Nanobody mutations against 3-dehydroquinate dehydratase

A tyrosine on a helix of 3-dehydroquinate dehydratase from Enterococcaceae sat at the heart of this binding site, among other aromatic side chains and beside a lysine. The binder was a nanobody, numbered here sequentially rather than by an antibody scheme. All structures and binding effects are computational predictions, not measurements.

Target sequence: MSKLKVRNLELGKGKPKVCVPLVAKNFEELFSEALRISQLDCDVIEWRADYFMYAHDERFMKKAAYFVRYAIDDKPLIFTYRTLQEGGGQHIGLDDYIKLNRMMMDTGLVDVVDLEFEMVLEKPSDIMVHAKEKNVKVLLSKHNHLLTPEKNQMYETIKDMYQLGGDISKLSVTPNSQQDVLNVLEISNKVKENHPEIPFVLISMGEMGQLSRMTGELYGSVLTYASNGKYLSAPGQLPISVVREGMEVIGYKRGSK

Starting nanobody: QVQLVESGGGLVQAGGSLRLSCTASGYTGNFPIMAWYRQAPGKERELVAAIDMDGDTYYADSVKGRFTISRDNTKNTVSLQMDSLKPEDTAVYYCNALTGEDDGFYSKKFWGQGTQVTVSS

Backbone model:
Amino acid sequence: MSKLKVRNLELGKGKPKVCVPLVAKNFEELFSEALRISQLDCDVIEWRADYFMYAHDERFMKKAAYFVRYAIDDKPLIFTYRTLQEGGGQHIGLDDYIKLNRMMMDTGLVDVVDLEFEMVLEKPSDIMVHAKEKNVKVLLSKHNHLLTPEKNQMYETIKDMYQLGGDISKLSVTPNSQQDVLNVLEISNKVKENHPEIPFVLISMGEMGQLSRMTGELYGSVLTYASNGKYLSAPGQLPISVVREGMEVIGYKRGSK
Amino acid sequence: QVQLVESGGGLVQAGGSLRLSCTASGYTGNFPIMAWYRQAPGKERELVAAIDMDGDTYYADSVKGRFTISRDNTKNTVSLQMDSLKPEDTAVYYCNALTGEDDGFYSKKFWGQGTQVTVSS
């Protein structure tokens, strides 16, 4: 039984779903990339609007969103403006961040909005309630590009995201040793076992952490992020085919396909 | 029920012109996007041109400068003027349109039946 449904996609049922980034700086690139990416063997598309030069223009964003939805048809869409603080492409102030995400919810064209956990905590607002009213799922996210936090801290962060009302809890961390990767897998398993109600993604980034991108069927992550053939949205992302082949090997059951 | 009807296809010599037209009915709102696709035998369907409600357009590289998309919002009609036609433009051309956000479900694309365009050498 799935933990969360987004359009016809069932997260938490079977293998992790493969998400790829849609990245473009202008409208022509955005539409052509969306058309290309819609043909890739991915389950979910994440629009990384932090690279888009018109991301602060409400009217242009609504037009762009229609073209993106047109290009990707009924494929699930995550809208993400990654802040500079968490590794994104452009600066945005807190009030504008909230305004942009609310506006995108209002379009009816996005299925999931990525809201950074720290931004939501810094300014209490009704944005979580607004998402529910618009039937938009919230992915709460946090990125540590420097290190892997202490095990209990990672565990509590995932739980705190859920308690705040996130439909998906996402934590991405950076390994400085193989022990850091093992700690991510251990905490992934602990969340899976102790909190089967929480859809989550826990990633060990970079080349060192690539195992965490292929093992979600065992350890509980509901999404895995792959490159779109031109762009990596985070360090250590692998091509779609590599991720799918790895998941097939790791999830192999005798007599199954 | 949304219904799209294409017209204007036919046989033309290379270098010639054709104008395709498509009228949408059965929807009371505007279509945020209207577009033309084409499919040659043995190939996948490809986007040719798209146009939004404001008249902003997109063209595939293979047709830029030769094809012009336009729309008439009062009649819910989209047209494709095809000039300087080449044998490789031979295909079935399909009209399509995207419904707006207030249809009770997600926005949805609707397709016409297609019209044949054949460009002879």

1. Binder Tyr58, in CDR2, lay against target Glu28 and Phe31 and was changed to Ile. Computed binding went down. The mutant could not be placed reliably, so its contacts are unknown, but a branched side chain may be a poor substitute for a flat ring beside Phe31.

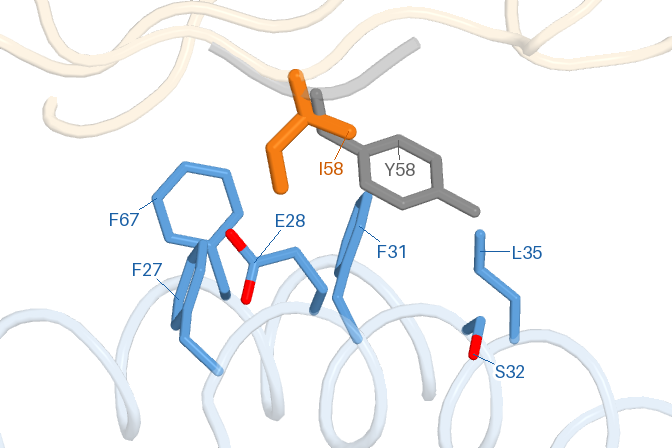
Tyr58 to Ile near target Glu28 and Phe31, with the old side chain gray, the new one orange and target residues blue. These views use one predicted model apiece and draw its polar contacts as dashes; the text counts only contacts that most of the models share.

2. Binder Tyr58 to His was paired with Leu98 to Phe in CDR3, where the leucine touched target Tyr66 and Tyr70. Computed binding held about level, and neither mutation was kept. His58 hydrogen-bonded to Glu28 and still met Phe31, while Phe98 lay against target Arg69 and Tyr70. Both rings may have been tolerated, or their effects may have cancelled.

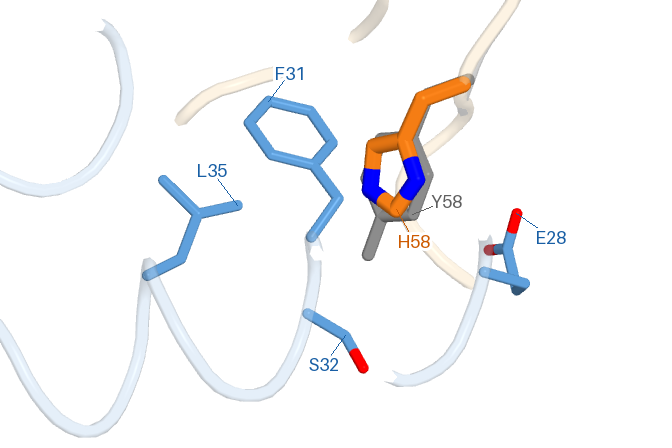
Tyr58 to His near target Glu28 and Phe31.

3. Binder Glu101, a CDR3 residue that only grazed target Tyr66, Thr107 and Gly108, became Pro. Computed binding went up sharply, making this the best design so far. Pro101 nestled against target Tyr66, Gly108 and Leu109, and binder Asp54 gained a salt bridge to target Arg59. Proline's nonpolar ring probably suited this patch better than a carboxylate, and may also have stiffened the loop.

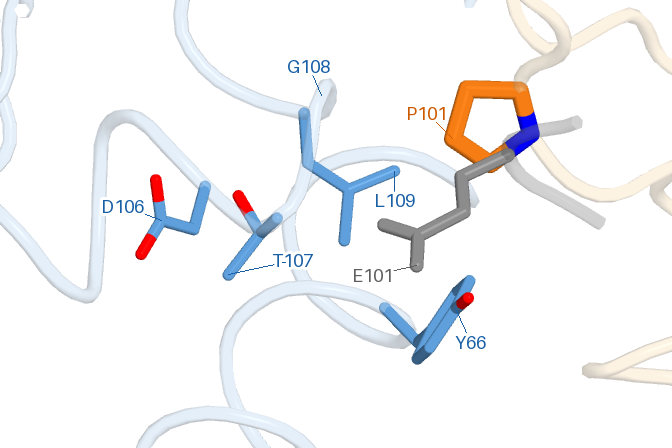
Glu101 to Pro near target Tyr66, Gly108 and Leu109.

4. With Pro101 in place, binder Asp54 to Asn altered the CDR2 residue that formed salt bridges with target Arg59 and Lys63. Computed binding fell. Asn54 made no lasting contact, binder Asp52 lost its own bridge to Lys63, and binder Ala50 left target Phe31. Since Asn closely matches Asp in shape, the missing charge is the likely cause.

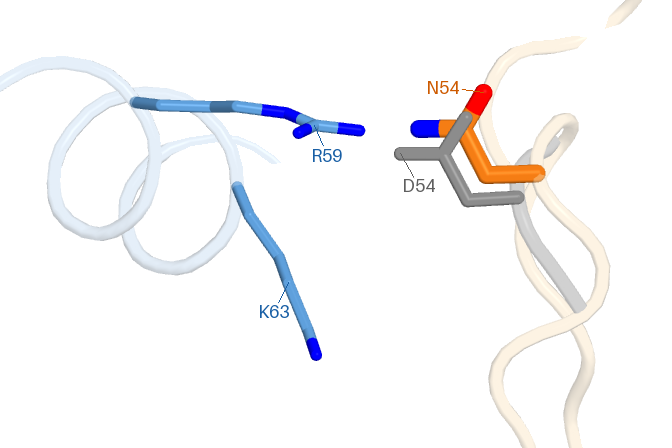
Asp54 to Asn near target Arg59 and Lys63.

5. Binder Pro32 in CDR1, which rested on target Tyr66, and Tyr58, which touched Glu28 and Phe31, were both changed to Asp. A steep drop in computed binding followed, with no trustworthy pose. Carboxylates are plausibly unwelcome against these aromatic surfaces, and Asp58 might also repel Glu28.

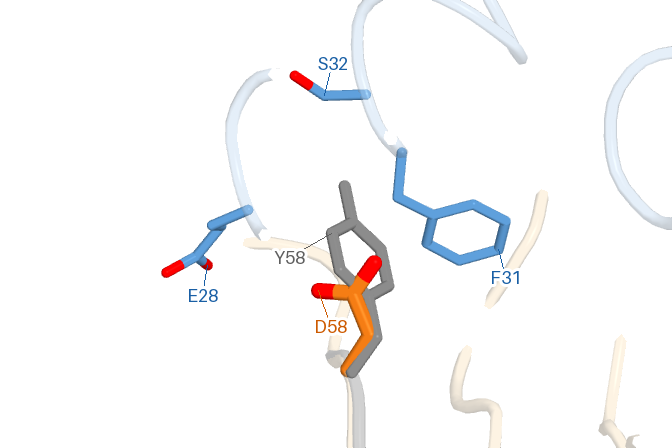
Tyr58 to Asp, overlaid on the earlier design's pose, near target Glu28 and Phe31.

6. Binder Asn96 to Val and Leu98 to Val changed CDR3 residues that both touched target Tyr70, with Asn96 also hydrogen-bonding to it. Computed binding went far down, and the docking was uncertain. Valine's side chain cannot hydrogen-bond and is shorter than leucine's, so either mutation could have loosened the hold on Tyr70.

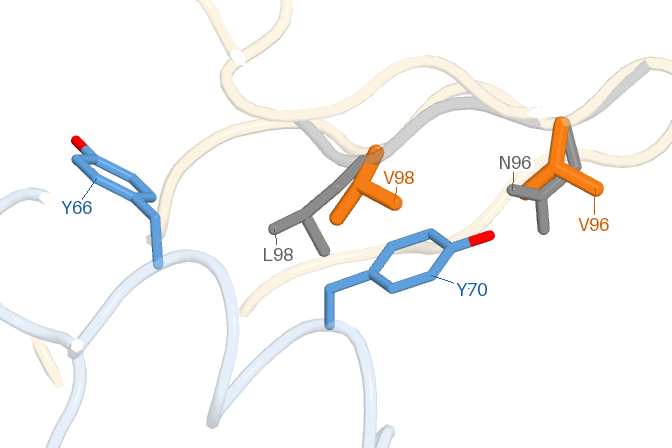
Asn96 to Val and Leu98 to Val, overlaid on the earlier design's pose, near target Tyr66 and Tyr70.

7. Binder Asp52 to Ser came with Pro101 to Gly. The aspartate paired with target Lys63 and touched Phe67, while the proline met Tyr66, Gly108 and Leu109. Computed binding plunged. No dependable pose emerged, and the lost charge, the lost ring or a floppier loop could each be responsible.

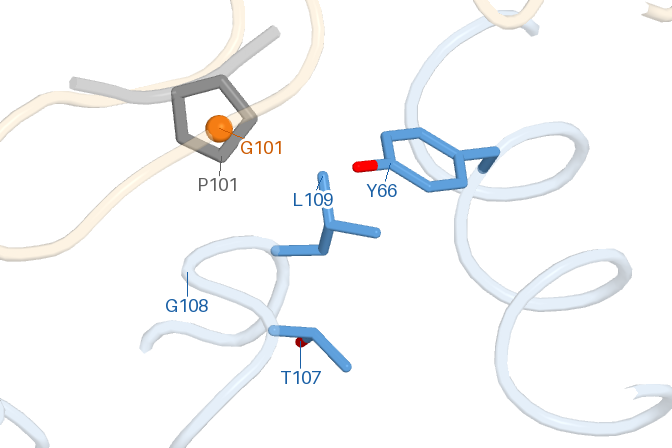
Pro101 to Gly near target Tyr66, Gly108 and Leu109.

8. Binder Tyr58, beside target Glu28 and Phe31, became Gln, and Tyr106, a CDR3 residue lying on target Arg7, became Trp. This mutant's computed binding went down. Gln58 touched target Phe31 and Phe67 but not Glu28, and Trp106 had no consistent partner. Either the ring lost at 58 or the contact lost with Arg7 might explain the decline.

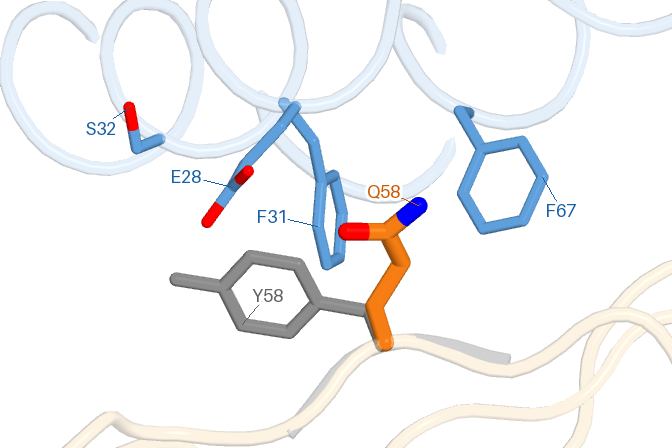
Tyr58 to Gln near target Glu28, Phe31 and Phe67.

9. Binder Tyr58 to Phe, again at Glu28 and Phe31, was combined with Leu98 to Met, at target Tyr70. Computed binding rose, and the best design so far now carried both. Phe58 preserved the tyrosine's contacts, suggesting that the hydroxyl was dispensable. Met98 reached target Tyr66 and Arg69 as well as Tyr70, although binder Ala35 lost touch with Tyr70. Methionine's flexible chain may fit this surface well, but neither mutation was tested alone.

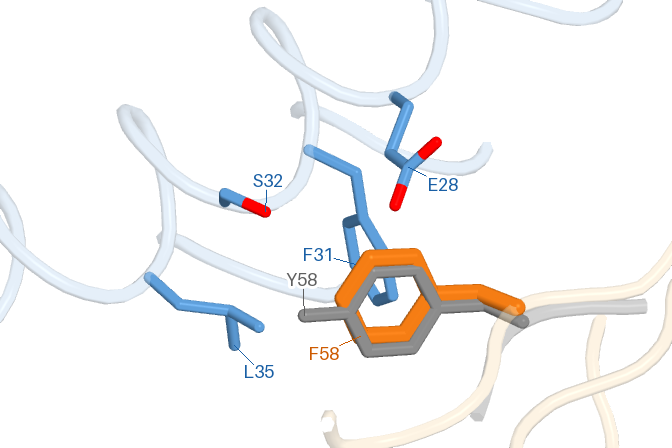
Tyr58 to Phe near target Glu28 and Phe31.

10. Binder Asp52, partner of target Lys63 and Phe67, was changed to Leu, and Lys109 to Tyr. That CDR3 lysine hydrogen-bonded to the backbone of target Tyr70 and lay against Tyr70 and Asp73. Computed binding went down heavily, leaving no credible pose. Each mutation removed a charge facing an opposite one on the target, which may account for the loss.

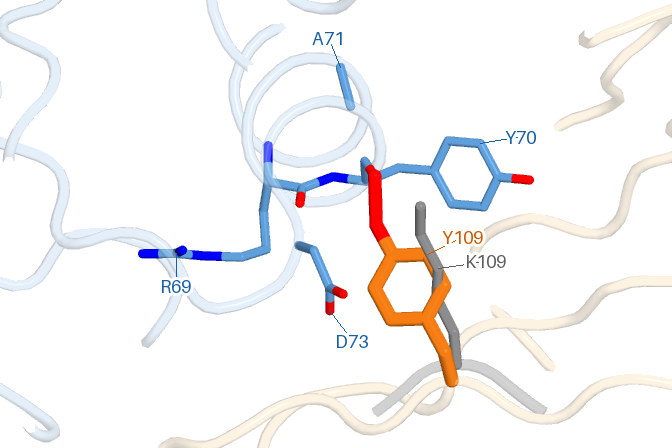
Lys109 to Tyr near target Tyr70 and Asp73.

11. In CDR2, binder Ala50, which touched target Phe31, became Thr, and Asp52, at Lys63 and Phe67, became Glu. The result was a large fall in computed binding. Yet Glu52 retained the salt bridge, Thr50 added target Tyr70, and binder Leu47 met target Leu35, while Phe58 left Glu28. These contacts hardly explain so large a loss, though the bigger side chains may have crowded the interface.

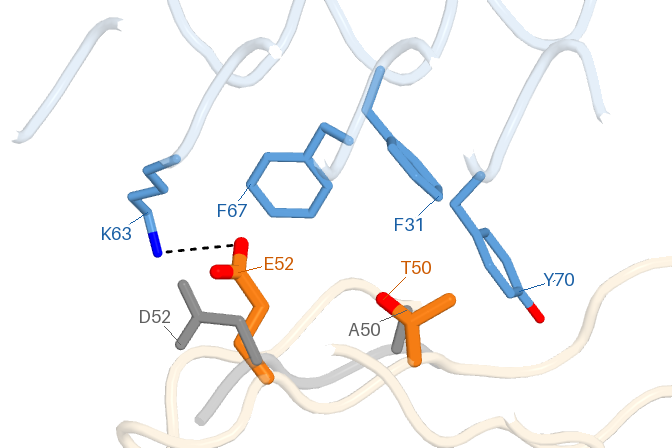
Ala50 to Thr and Asp52 to Glu near target Phe31, Lys63, Phe67 and Tyr70.

12. Binder Ile33 in CDR1, set among target Tyr66, Phe67 and Tyr70, was shortened to Val. Computed binding declined. Val33 touched the same rings, and binder Ala35 regained Tyr70, so no missing partner explains the result. Valine probably filled the space less snugly.

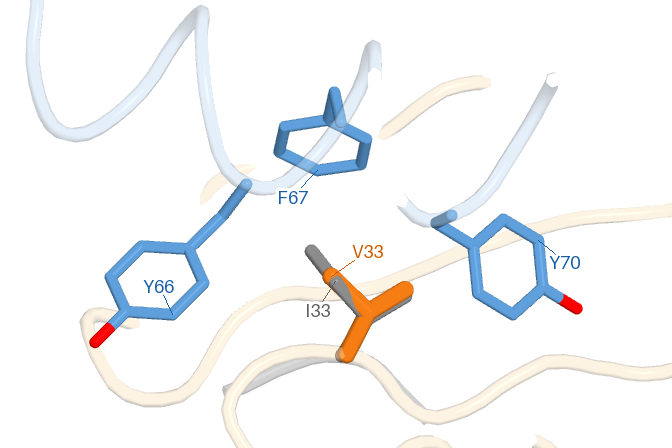
Ile33 to Val near target Tyr66, Phe67 and Tyr70.

13. Binder Asp54 to Thr and Tyr106 to Trp replaced a salt-bridge partner of target Lys63 and the ring on target Arg7. Down went computed binding, by a wide margin. Thr54 offered Lys63 only a hydrogen bond, while Trp106 stayed on Arg7. The lost charge fits the result with Asn54, although Trp106 may have contributed.

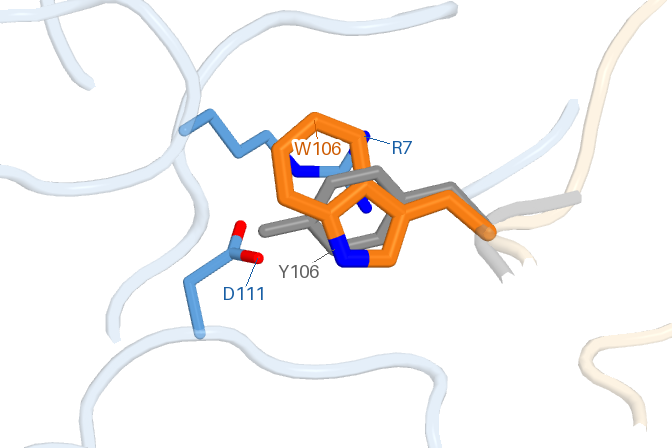
Tyr106 to Trp near target Arg7 and Asp111.

14. Binder Thr57 in CDR2, which just brushed target Phe27, became Ala, and Asp102 in CDR3, which had no stable contact, became Thr. Computed binding went up, and both mutations were kept. Neither new residue engaged the target consistently, so contacts do not explain the gain; an effect on loop shape or overall charge is possible.

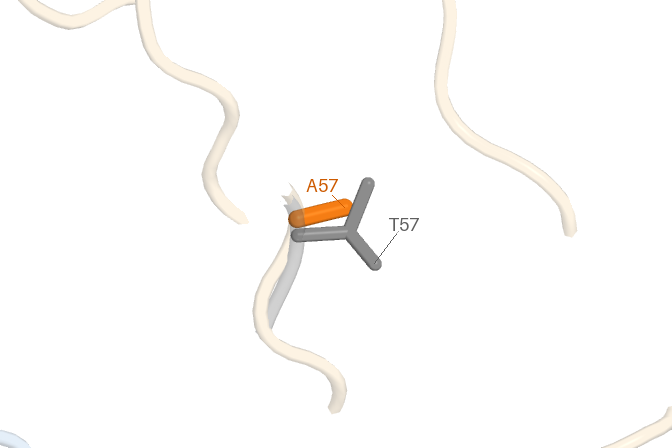
Thr57 to Ala, with no target residue close enough to be drawn.

Mutant 14 was the best design overall, with a confidently modelled interface and computed binding far above the start. It carried Thr57 to Ala, Tyr58 to Phe, Leu98 to Met, Glu101 to Pro and Asp102 to Thr.

Final nanobody: QVQLVESGGGLVQAGGSLRLSCTASGYTGNFPIMAWYRQAPGKERELVAAIDMDGDAFYADSVKGRFTISRDNTKNTVSLQMDSLKPEDTAVYYCNAMTGPTDGFYSKKFWGQGTQVTVSS

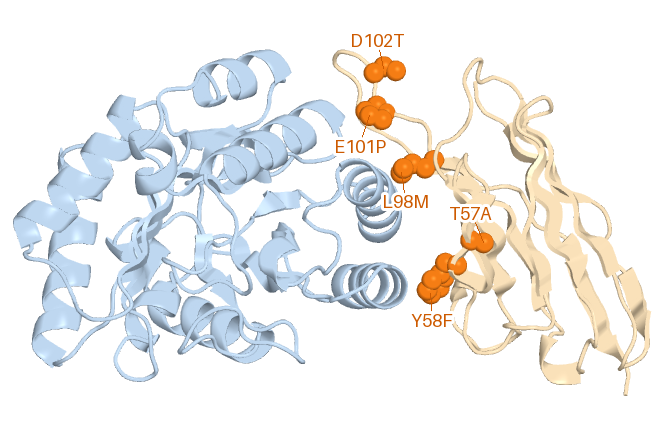
The final complex, with the target pale blue, the binder pale orange and side chains differing from the start as orange spheres.

For this target, the predictions favor close nonpolar packing bordered by complementary charges. Binder Ile33 belongs among target Tyr66, Phe67 and Tyr70, an aromatic ring at binder position 58 against target Phe31, and Pro101 beside target Gly108 and Leu109. Target Lys63 is best met by binder aspartates at 52, 54 and 56, with the clearest evidence at 54. Around target Tyr70, the favored set is binder Asn96 and Lys109 for hydrogen bonds and Met98 for packing, though these were changed only in pairs. The predictions argue against shortening Ile33, neutralizing Asp54 or removing the ring at 58 and, less certainly, against enlarging Ala50 and Asp52 together or placing Trp at 106.